# A nanobody against a blue copper domain protein

The target is a blue (type 1) copper domain-containing protein from Hyphomicrobiales. Its binding site was a patch of strands and adjoining loops bearing aromatic, aliphatic and charged side chains. All structures and binding effects described here were computed, and none was measured.

Target sequence: MALAGGAITGLALADVVQSVSQKGREFQPGEITIKRGQSIAIVNDDADLLHHAYLRTTAFSFDSGDQKPGARFEVAFTEAGTFTVRCAIHPKMKLVVTVQ

Starting nanobody: QVQLVESGGRLVQTGGSLRLSCAASGDVRSIYLVGWFRQAPGKEREFVAAIIWSGGSTYYADSVAGRFTISRDNAKNTVALQMNSLKPEDTAIYYCAADLLDDNDLGYGYWGQGTQVTVSS

The site included the target's Tyr54, Arg56, Asp63 and Arg86 on strands, and His52, Thr58, Ala88, Ile89, Pro91 and Lys92 in loops. Numbering is sequential along each chain, with no antibody scheme applied. Every mutation was in the nanobody, and each variant was made from and compared with the current lead, initially the starting design.

## Tyr32 to Ser, Leu33 to Trp, Leu100 to Glu

In CDR1, Tyr32 lay against target Tyr54 and Arg56, and Leu33 against that same tyrosine. In CDR3, Leu100 made a backbone hydrogen bond to target Arg56. The variant ranked far worse and could not be placed reliably. Removing one ring while adding a larger one beside it may have spoiled the fit.

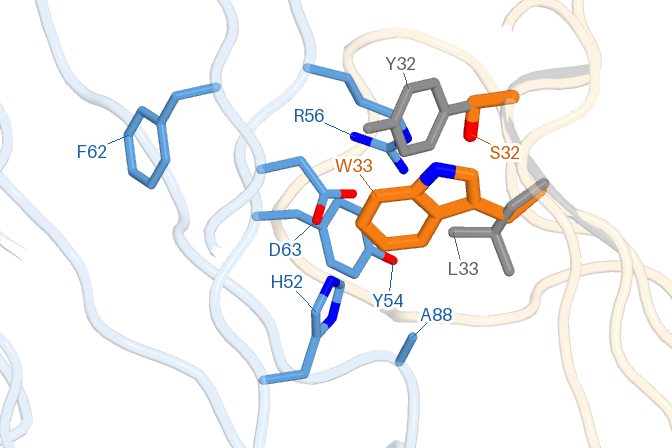
Leu33 to Trp and Tyr32 to Ser near target Tyr54 and Arg56, with old side chains gray, new ones orange and target residues blue. Throughout, dashed lines are the polar contacts of just the one model drawn; a bond that most other predictions lack is treated as absent in the text.

## Tyr32 to Phe, Leu33 to Phe, Asp102 to Ser

Both CDR1 residues again started against target Tyr54, while Asp102 in CDR3 grazed target Arg56 and Thr58. This combination underperformed in silico. Its binding geometry was uncertain, leaving no contacts to explain why.

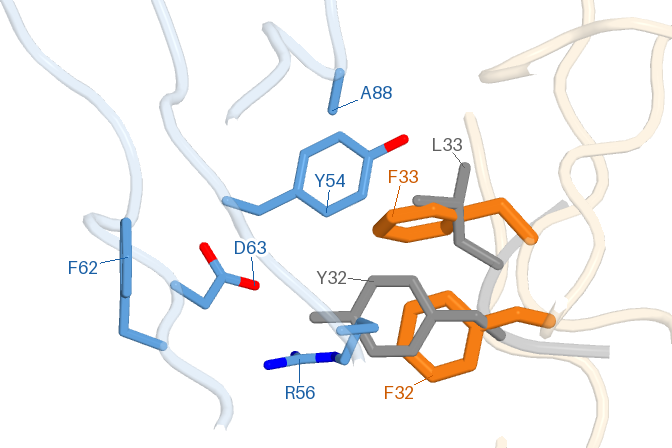
Tyr32 to Phe and Leu33 to Phe beside target Tyr54, Arg56 and Asp63.

## Asp99 to Phe, Leu101 to Val, Asp105 to Glu

Within CDR3, Asp99 hydrogen-bonded to target Tyr54 and formed a salt bridge with target Arg56, on which Leu101 rested. Asp105 bonded to target Thr84 and paired with target Arg86 and Lys94. Predicted binding was much weaker, with no dependable pose. Altering both acidic anchors together may have been too disruptive.

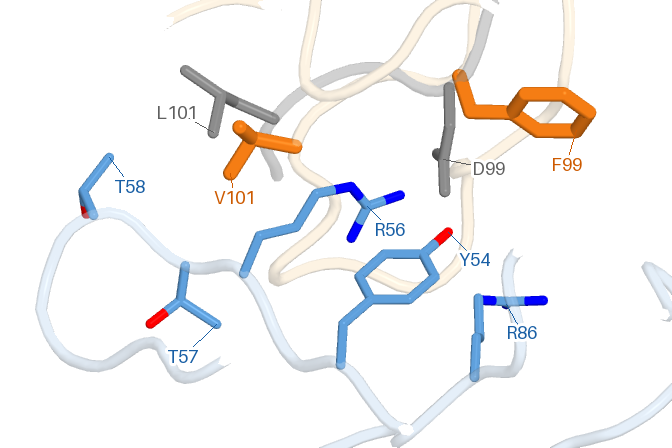
Asp99 to Phe and Leu101 to Val near target Tyr54 and Arg56.

## Asp99 to Val, Leu101 to Ile, Leu106 to Glu

Asp99 and Leu101 flanked target Arg56, and Leu106, also in CDR3, only brushed target Arg86. The variant ranked better and became the current lead.

Val99 packed against target Tyr54, giving up the salt bridge, and Ile101 made a backbone hydrogen bond to target Arg56. Glu106 stayed peripheral. Elsewhere, framework Glu44 paired with target Lys92, and Tyr59 reached target Ile89 but lost its bond to target Asp63. The gain probably reflected this wider adjustment, and no single mutation could be credited.

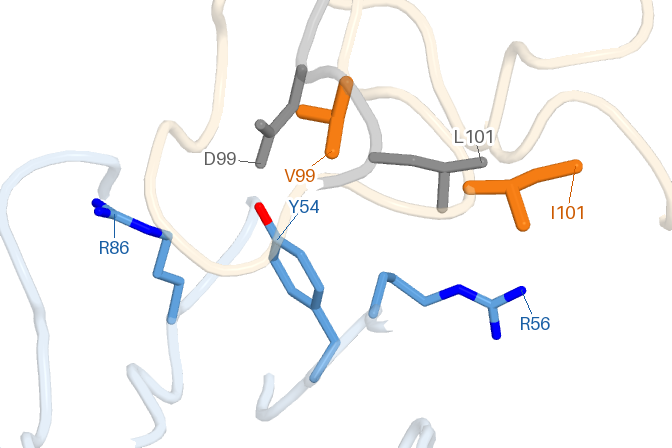
Asp99 to Val and Leu101 to Ile with target Tyr54, Arg56 and Arg86.

## Arg29 to Ser, Val99 to Asp, Ile101 to Leu, Glu106 to Asp

Arg29 in CDR1 had no lasting contact, Val99 touched target Tyr54, Ile101 bonded to target Arg56, and Glu106 skimmed target Arg86. The result ranked worse.

Asp99 recovered its hydrogen bond and salt bridge, and Leu101 its packing. However, Asp102 no longer rested on target Thr58, and Asn104 lost a main-chain bond with target Arg56. Those losses along CDR3 may have outweighed the restored charge pair.

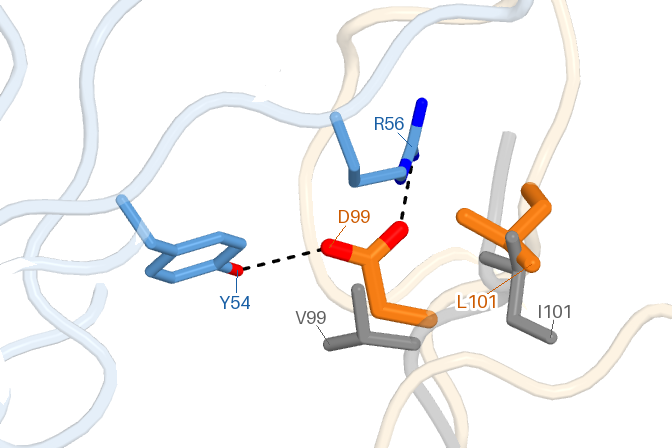
Val99 to Asp and Ile101 to Leu beside target Tyr54 and Arg56.

## Val99 to Asp, Ile101 to Leu, Asn104 to Asp

Val99 lay on target Tyr54, while Ile101 and Asn104 held target Arg56 through backbone hydrogen bonds. The variant was predicted to bind more weakly, and its placement was unreliable. Two more carboxylates in an already acidic loop may have repelled their neighbors.

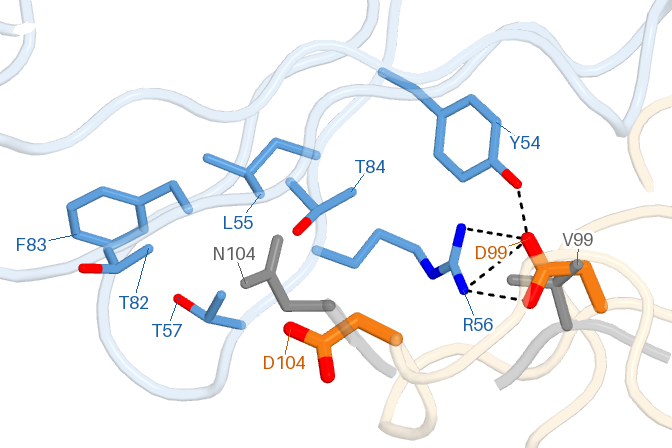
Asn104 to Asp and Val99 to Asp along target Tyr54 through Thr57.

## Tyr32 to Trp, Ile52 to Tyr, Tyr59 to Leu, Gly107 to Gln

In the current lead, Tyr32 contacted target Tyr54, Arg56 and Asp63, hydrogen-bonding to the last. In CDR2, Ile52 grazed target Asp63 and Tyr59 covered target Leu50, His52 and Ile89. Gly107 in CDR3 lightly touched target Tyr54 and Arg86. These mutations ranked worse and gave no trustworthy pose. Enlarging three residues while removing the ring at 59 possibly mismatched the surfaces.

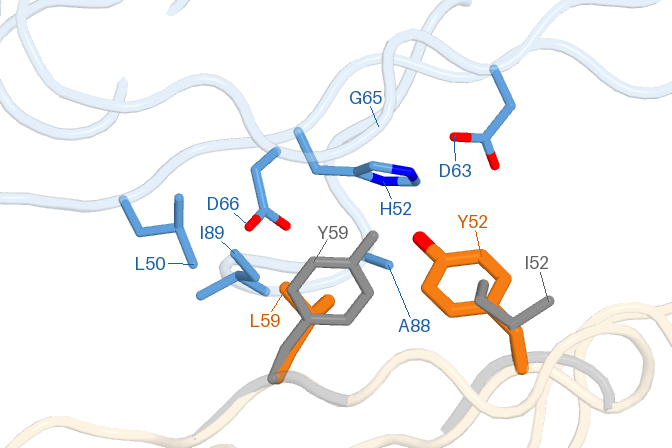
Tyr59 to Leu and Ile52 to Tyr near target His52, Asp63 and Ile89.

## Tyr32 to Phe, Tyr59 to His, Leu100 to Ile, Tyr108 to Met

Tyr32 and Tyr59 held the contacts just described, and Leu100 now scarcely met target Arg56. Tyr108 in CDR3 rested on target Pro91 and hydrogen-bonded to the backbone of target Ala88. The variant underperformed badly in silico, without a settled orientation. One plausible cost was that methionine offers neither the ring nor the hydroxyl of Tyr108.

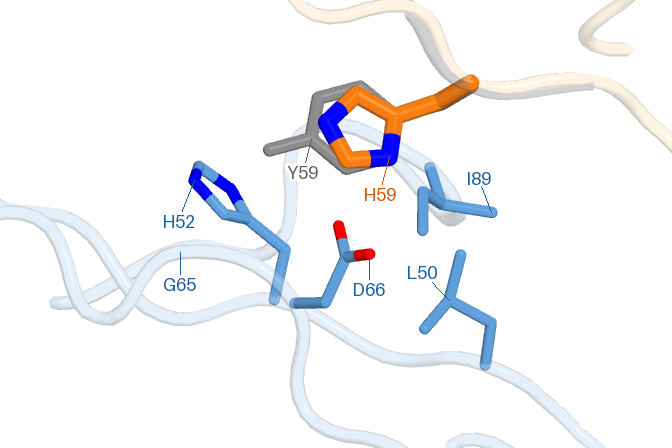
Tyr59 to His beside target Leu50, His52 and Ile89.

## Tyr59 to Lys, Asp102 to Gln, Gly107 to Gln

Tyr59 covered the patch around target Ile89, and Gly107 made only glancing contacts. Asp102 touched target Thr57 and Thr58, bonding to the latter's backbone. Far weaker binding was predicted, and no clear pose emerged. A charged lysine was probably a poor cover for that largely nonpolar patch.

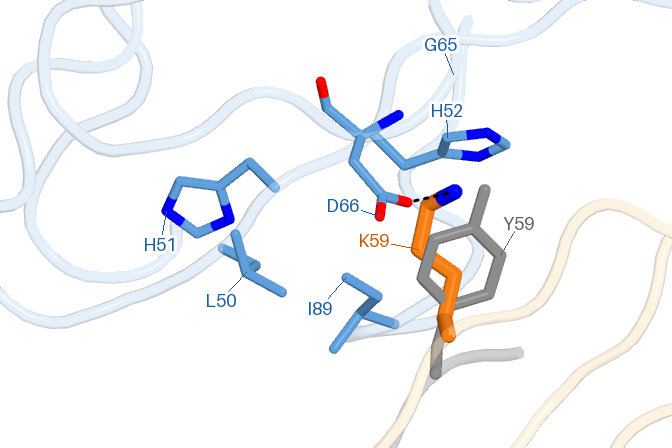
Tyr59 to Lys among target Leu50, His52 and Ile89.

## Val99 to Asp, Ile101 to Lys, Asn104 to Asp

The original residues lined target Tyr54 and Arg56. This variant ranked far worse, with its geometry unresolved. It differed from the earlier Asp99, Leu101, Asp104 variant only by the lysine, so the larger setback may reflect positive charge beside target Arg56.

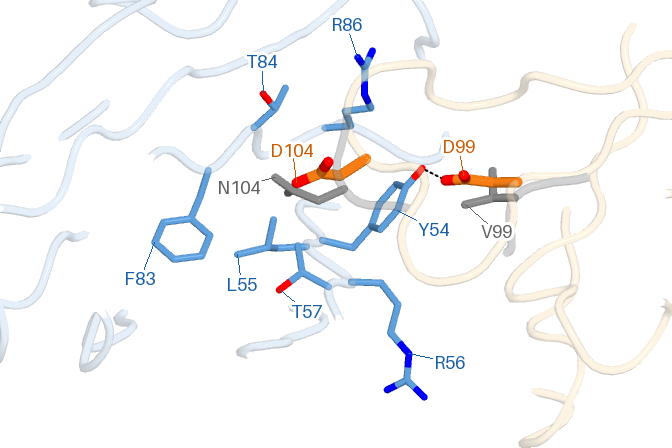
Asn104 to Asp and Val99 to Asp near target Tyr54, Arg56 and Thr84.

## Ser54 to Glu, Asn104 to Asp, Tyr108 to Arg

The nanobody's Ser54, in CDR2, had no persistent partner. Asn104 bonded to the main chain of target Arg56, and Tyr108 engaged target Ala88 and Pro91. The ranking was much worse, and the complex was poorly defined. Arginine likely suited the nonpolar alanine and proline less well than tyrosine had.

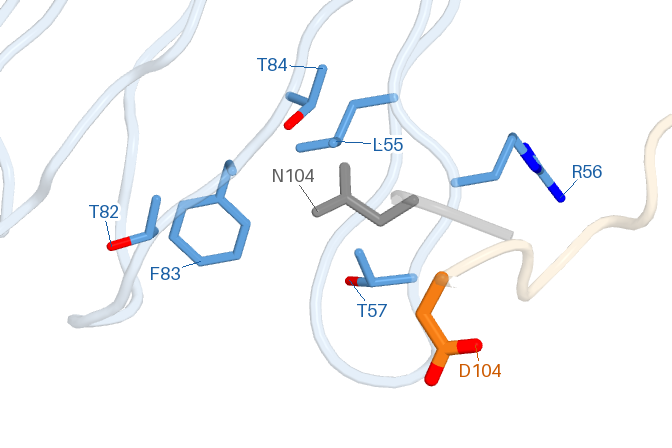
Asn104 to Asp beside target Leu55, Arg56 and Thr57.

## Tyr32 to Phe, Asn104 to Phe, Gly107 to Asp

Tyr32 hydrogen-bonded to target Asp63, Asn104 to target Arg56, and Gly107 sat close to target Arg86. The variant was predicted to bind much more weakly and lacked a credible pose. Added bulk at 104 and 107 may have distorted CDR3.

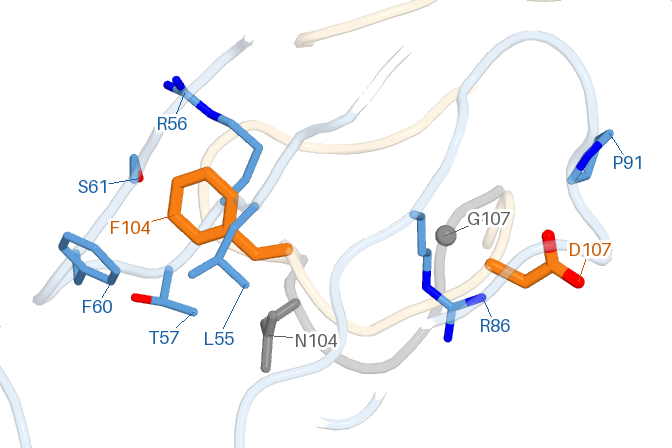
Asn104 to Phe and Gly107 to Asp near target Arg56 and Arg86.

## Tyr32 to Ser, Leu100 to Ile, Tyr108 to Phe

Tyr32 spanned target Tyr54, Arg56 and Asp63, Leu100 was marginal, and Tyr108 bonded to target Ala88. In silico, the variant underperformed by a wide margin. No pose was dependable, but losing the ring at 32 and the hydroxyl at 108 could each have contributed.

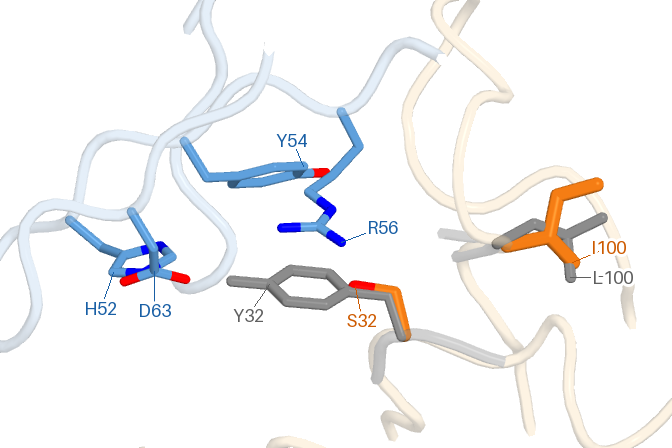
Tyr32 to Ser and Leu100 to Ile near target Tyr54, Arg56 and Asp63.

## Tyr59 to Phe, Asp102 to Ser, Asp105 to Gly, Tyr108 to His

Tyr59 rested on target Ile89 and Tyr108 on target Pro91. Asp102 bonded to target Thr58, and Asp105 made a backbone bond to target Arg86. The set ranked far worse and could not be positioned with confidence. A flexible glycine and a shorter ring might have loosened the end of CDR3.

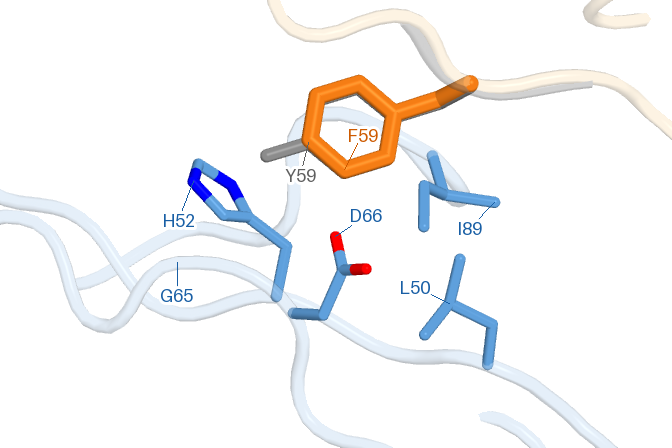
Tyr59 to Phe beside target Leu50, His52 and Ile89.

## Tyr59 to Lys, Val99 to Met, Asp102 to Leu

Tyr59 lay against target His52 and Ile89, Val99 against target Tyr54, and Asp102 against target Thr58. Binding was predicted to be far weaker, and the orientation was doubtful. This second setback with Lys59 suggested, without isolating it, a preference for a nonpolar ring there.

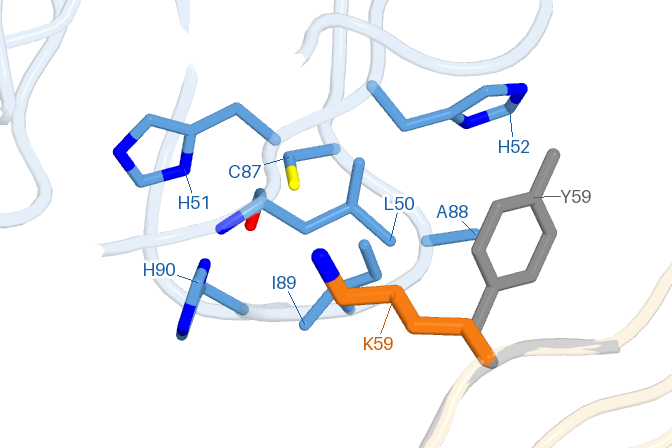
Tyr59 to Lys near target His52, Ala88 and Ile89.

## Leu33 to Phe, Tyr59 to Phe, Asp102 to Ser

Leu33 now just reached target Ala88, Tyr59 covered target Leu50, His52 and Ile89, and Asp102 held target Thr58. The variant strongly outperformed the current lead in silico and replaced it.

The pose shifted. Phe33 bridged target Tyr54 and Ala88, while Phe59 packed on target His52, Ala88 and Ile89. Ser102 formed a main-chain bond with target Arg56, and Asp103 took over bonding to target Thr58. Ile101 and Asn104 lost their backbone bonds to the arginine, and Glu44 its salt bridge. Two rings closing around target Ala88 probably improved nonpolar packing. All three mutations had appeared in unsuccessful variants, so their value seemed to depend on context.

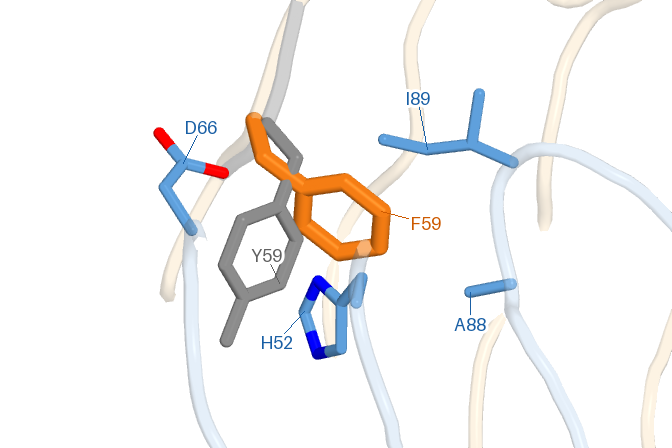
Tyr59 to Phe with target His52, Ala88 and Ile89.

## Tyr32 to Phe, Val34 to Met, Ile52 to Arg, Val99 to Asp

Tyr32 still hydrogen-bonded to target Asp63, which Ile52 hardly touched. Val34 in CDR1 had no stable contact, and Val99 lay on target Tyr54. Predicted to bind much more tightly, this variant became the current lead.

Phe32 kept its packing without the hydrogen bond, and Met34 made no steady contact. Arg52 and Phe33 both settled against target Asp63. Asp99 again bonded to target Tyr54 and paired with target Arg56. Glu44 regained target Lys92, although Asp105 lost a salt bridge to target Arg86. Arginine near an acid and aspartate beside an arginine plausibly improved charge complementarity. Since Asp99 had also featured in poorer variants, any benefit probably depended on its surroundings.

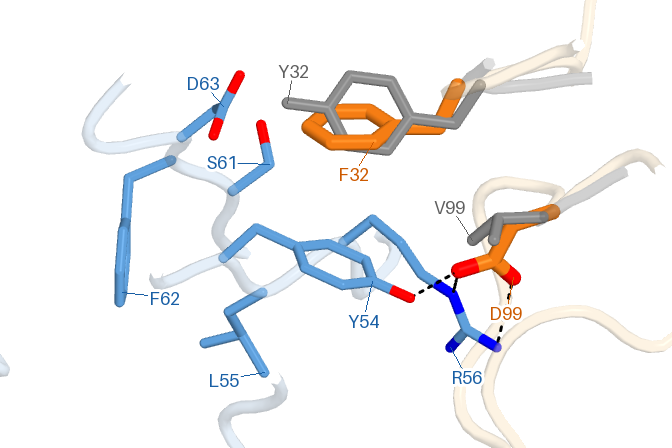
Tyr32 to Phe and Val99 to Asp with target Tyr54, Arg56 and Asp63.

## Arg52 to Phe, Leu100 to Phe, Gly107 to Asn

Arg52 packed on target Asp63, and both Leu100 and Gly107 made backbone bonds to target Arg56. The variant ranked worse.

Phe52 touched target His52 and Asp63, and Phe100 kept its bond, but Asn107 did not. Phe33 lost target Asp63, Phe59 lost target Ala88, and Glu44 switched from target Lys92 to Arg25. A side chain at 107 or the missing charge at 52 may have unsettled the fit.

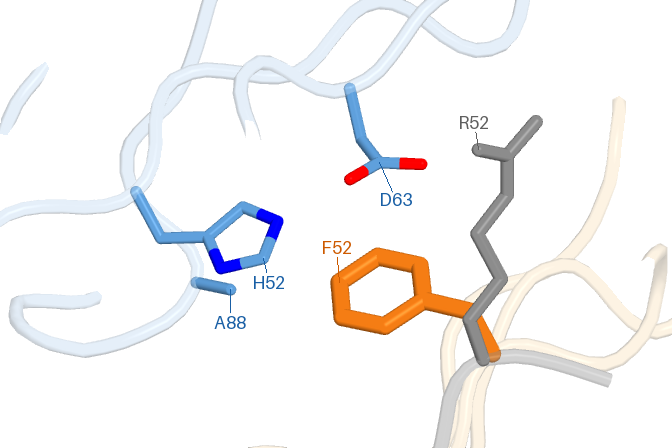
Arg52 to Phe near target His52, Asp63 and Ala88.

## Arg52 to Trp, Asn104 to Leu, Tyr108 to Val

Arg52 adjoined target Asp63, Asn104 hydrogen-bonded to target Arg56, and Tyr108 engaged target Ala88 and Pro91. Far weaker binding was predicted.

Trp52 packed on target Tyr54 and bonded to target Asp63. However, Leu104 scarcely reached target Arg56, Ser102 lost a bond to it, and Val108 kept only target Pro91. The new tryptophan contacts apparently could not repay the lost CDR3 hydrogen bonds.

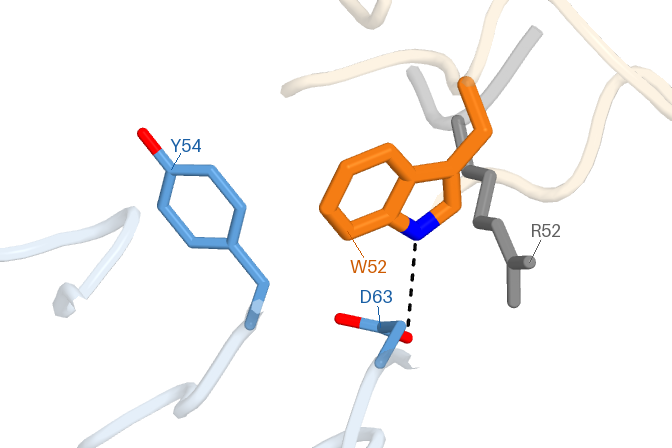
Arg52 to Trp beside target Tyr54 and Asp63.

## The resulting design

The best design came from the Tyr32 to Phe, Val34 to Met, Ile52 to Arg and Val99 to Asp variant. It carried forward Phe33, Phe59, Ile101, Ser102 and Glu106, ranked far better than the start, and had a confidently predicted interface.

Final nanobody: QVQLVESGGRLVQTGGSLRLSCAASGDVRSIFFMGWFRQAPGKEREFVAAIRWSGGSTFYADSVAGRFTISRDNAKNTVALQMNSLKPEDTAIYYCAADLISDNDEGYGYWGQGTQVTVSS

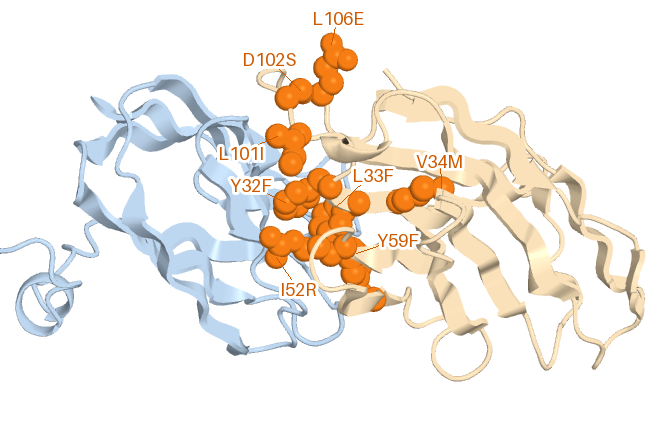
The final complex, with the target pale blue, the nanobody pale orange and side chains differing from the start as orange spheres.

## What this target wants from a binder

The predictions favored aromatic packing beside a polar CDR3. Phenylalanines at nanobody positions 32, 33 and 59 covered target His52, Tyr54, Asp63, Ala88 and Ile89. Framework Phe37 and Phe47 added contacts with target Pro91 and Ile89, and Tyr108 supplied both a ring and a hydrogen bond to target Ala88.

Target Arg56 was the polar hub. The favored arrangement gave it a salt bridge from Asp99, packing from Ile101, small polar partners in Ser102 and Asn104, and backbone bonds from Leu100 and Gly107. Around it, the nanobody's Asp103 held target Thr58, Asp105 met target Thr84 and Arg86, Arg52 faced target Asp63, and Glu44 paired with target Lys92.

The predictions disfavored variants with serine at 32, lysine at 59 or 101, or any tested replacement of Asn104, Asp105, Gly107 or Tyr108. Because mutations came in groups, these preferences apply most securely to the combinations tested.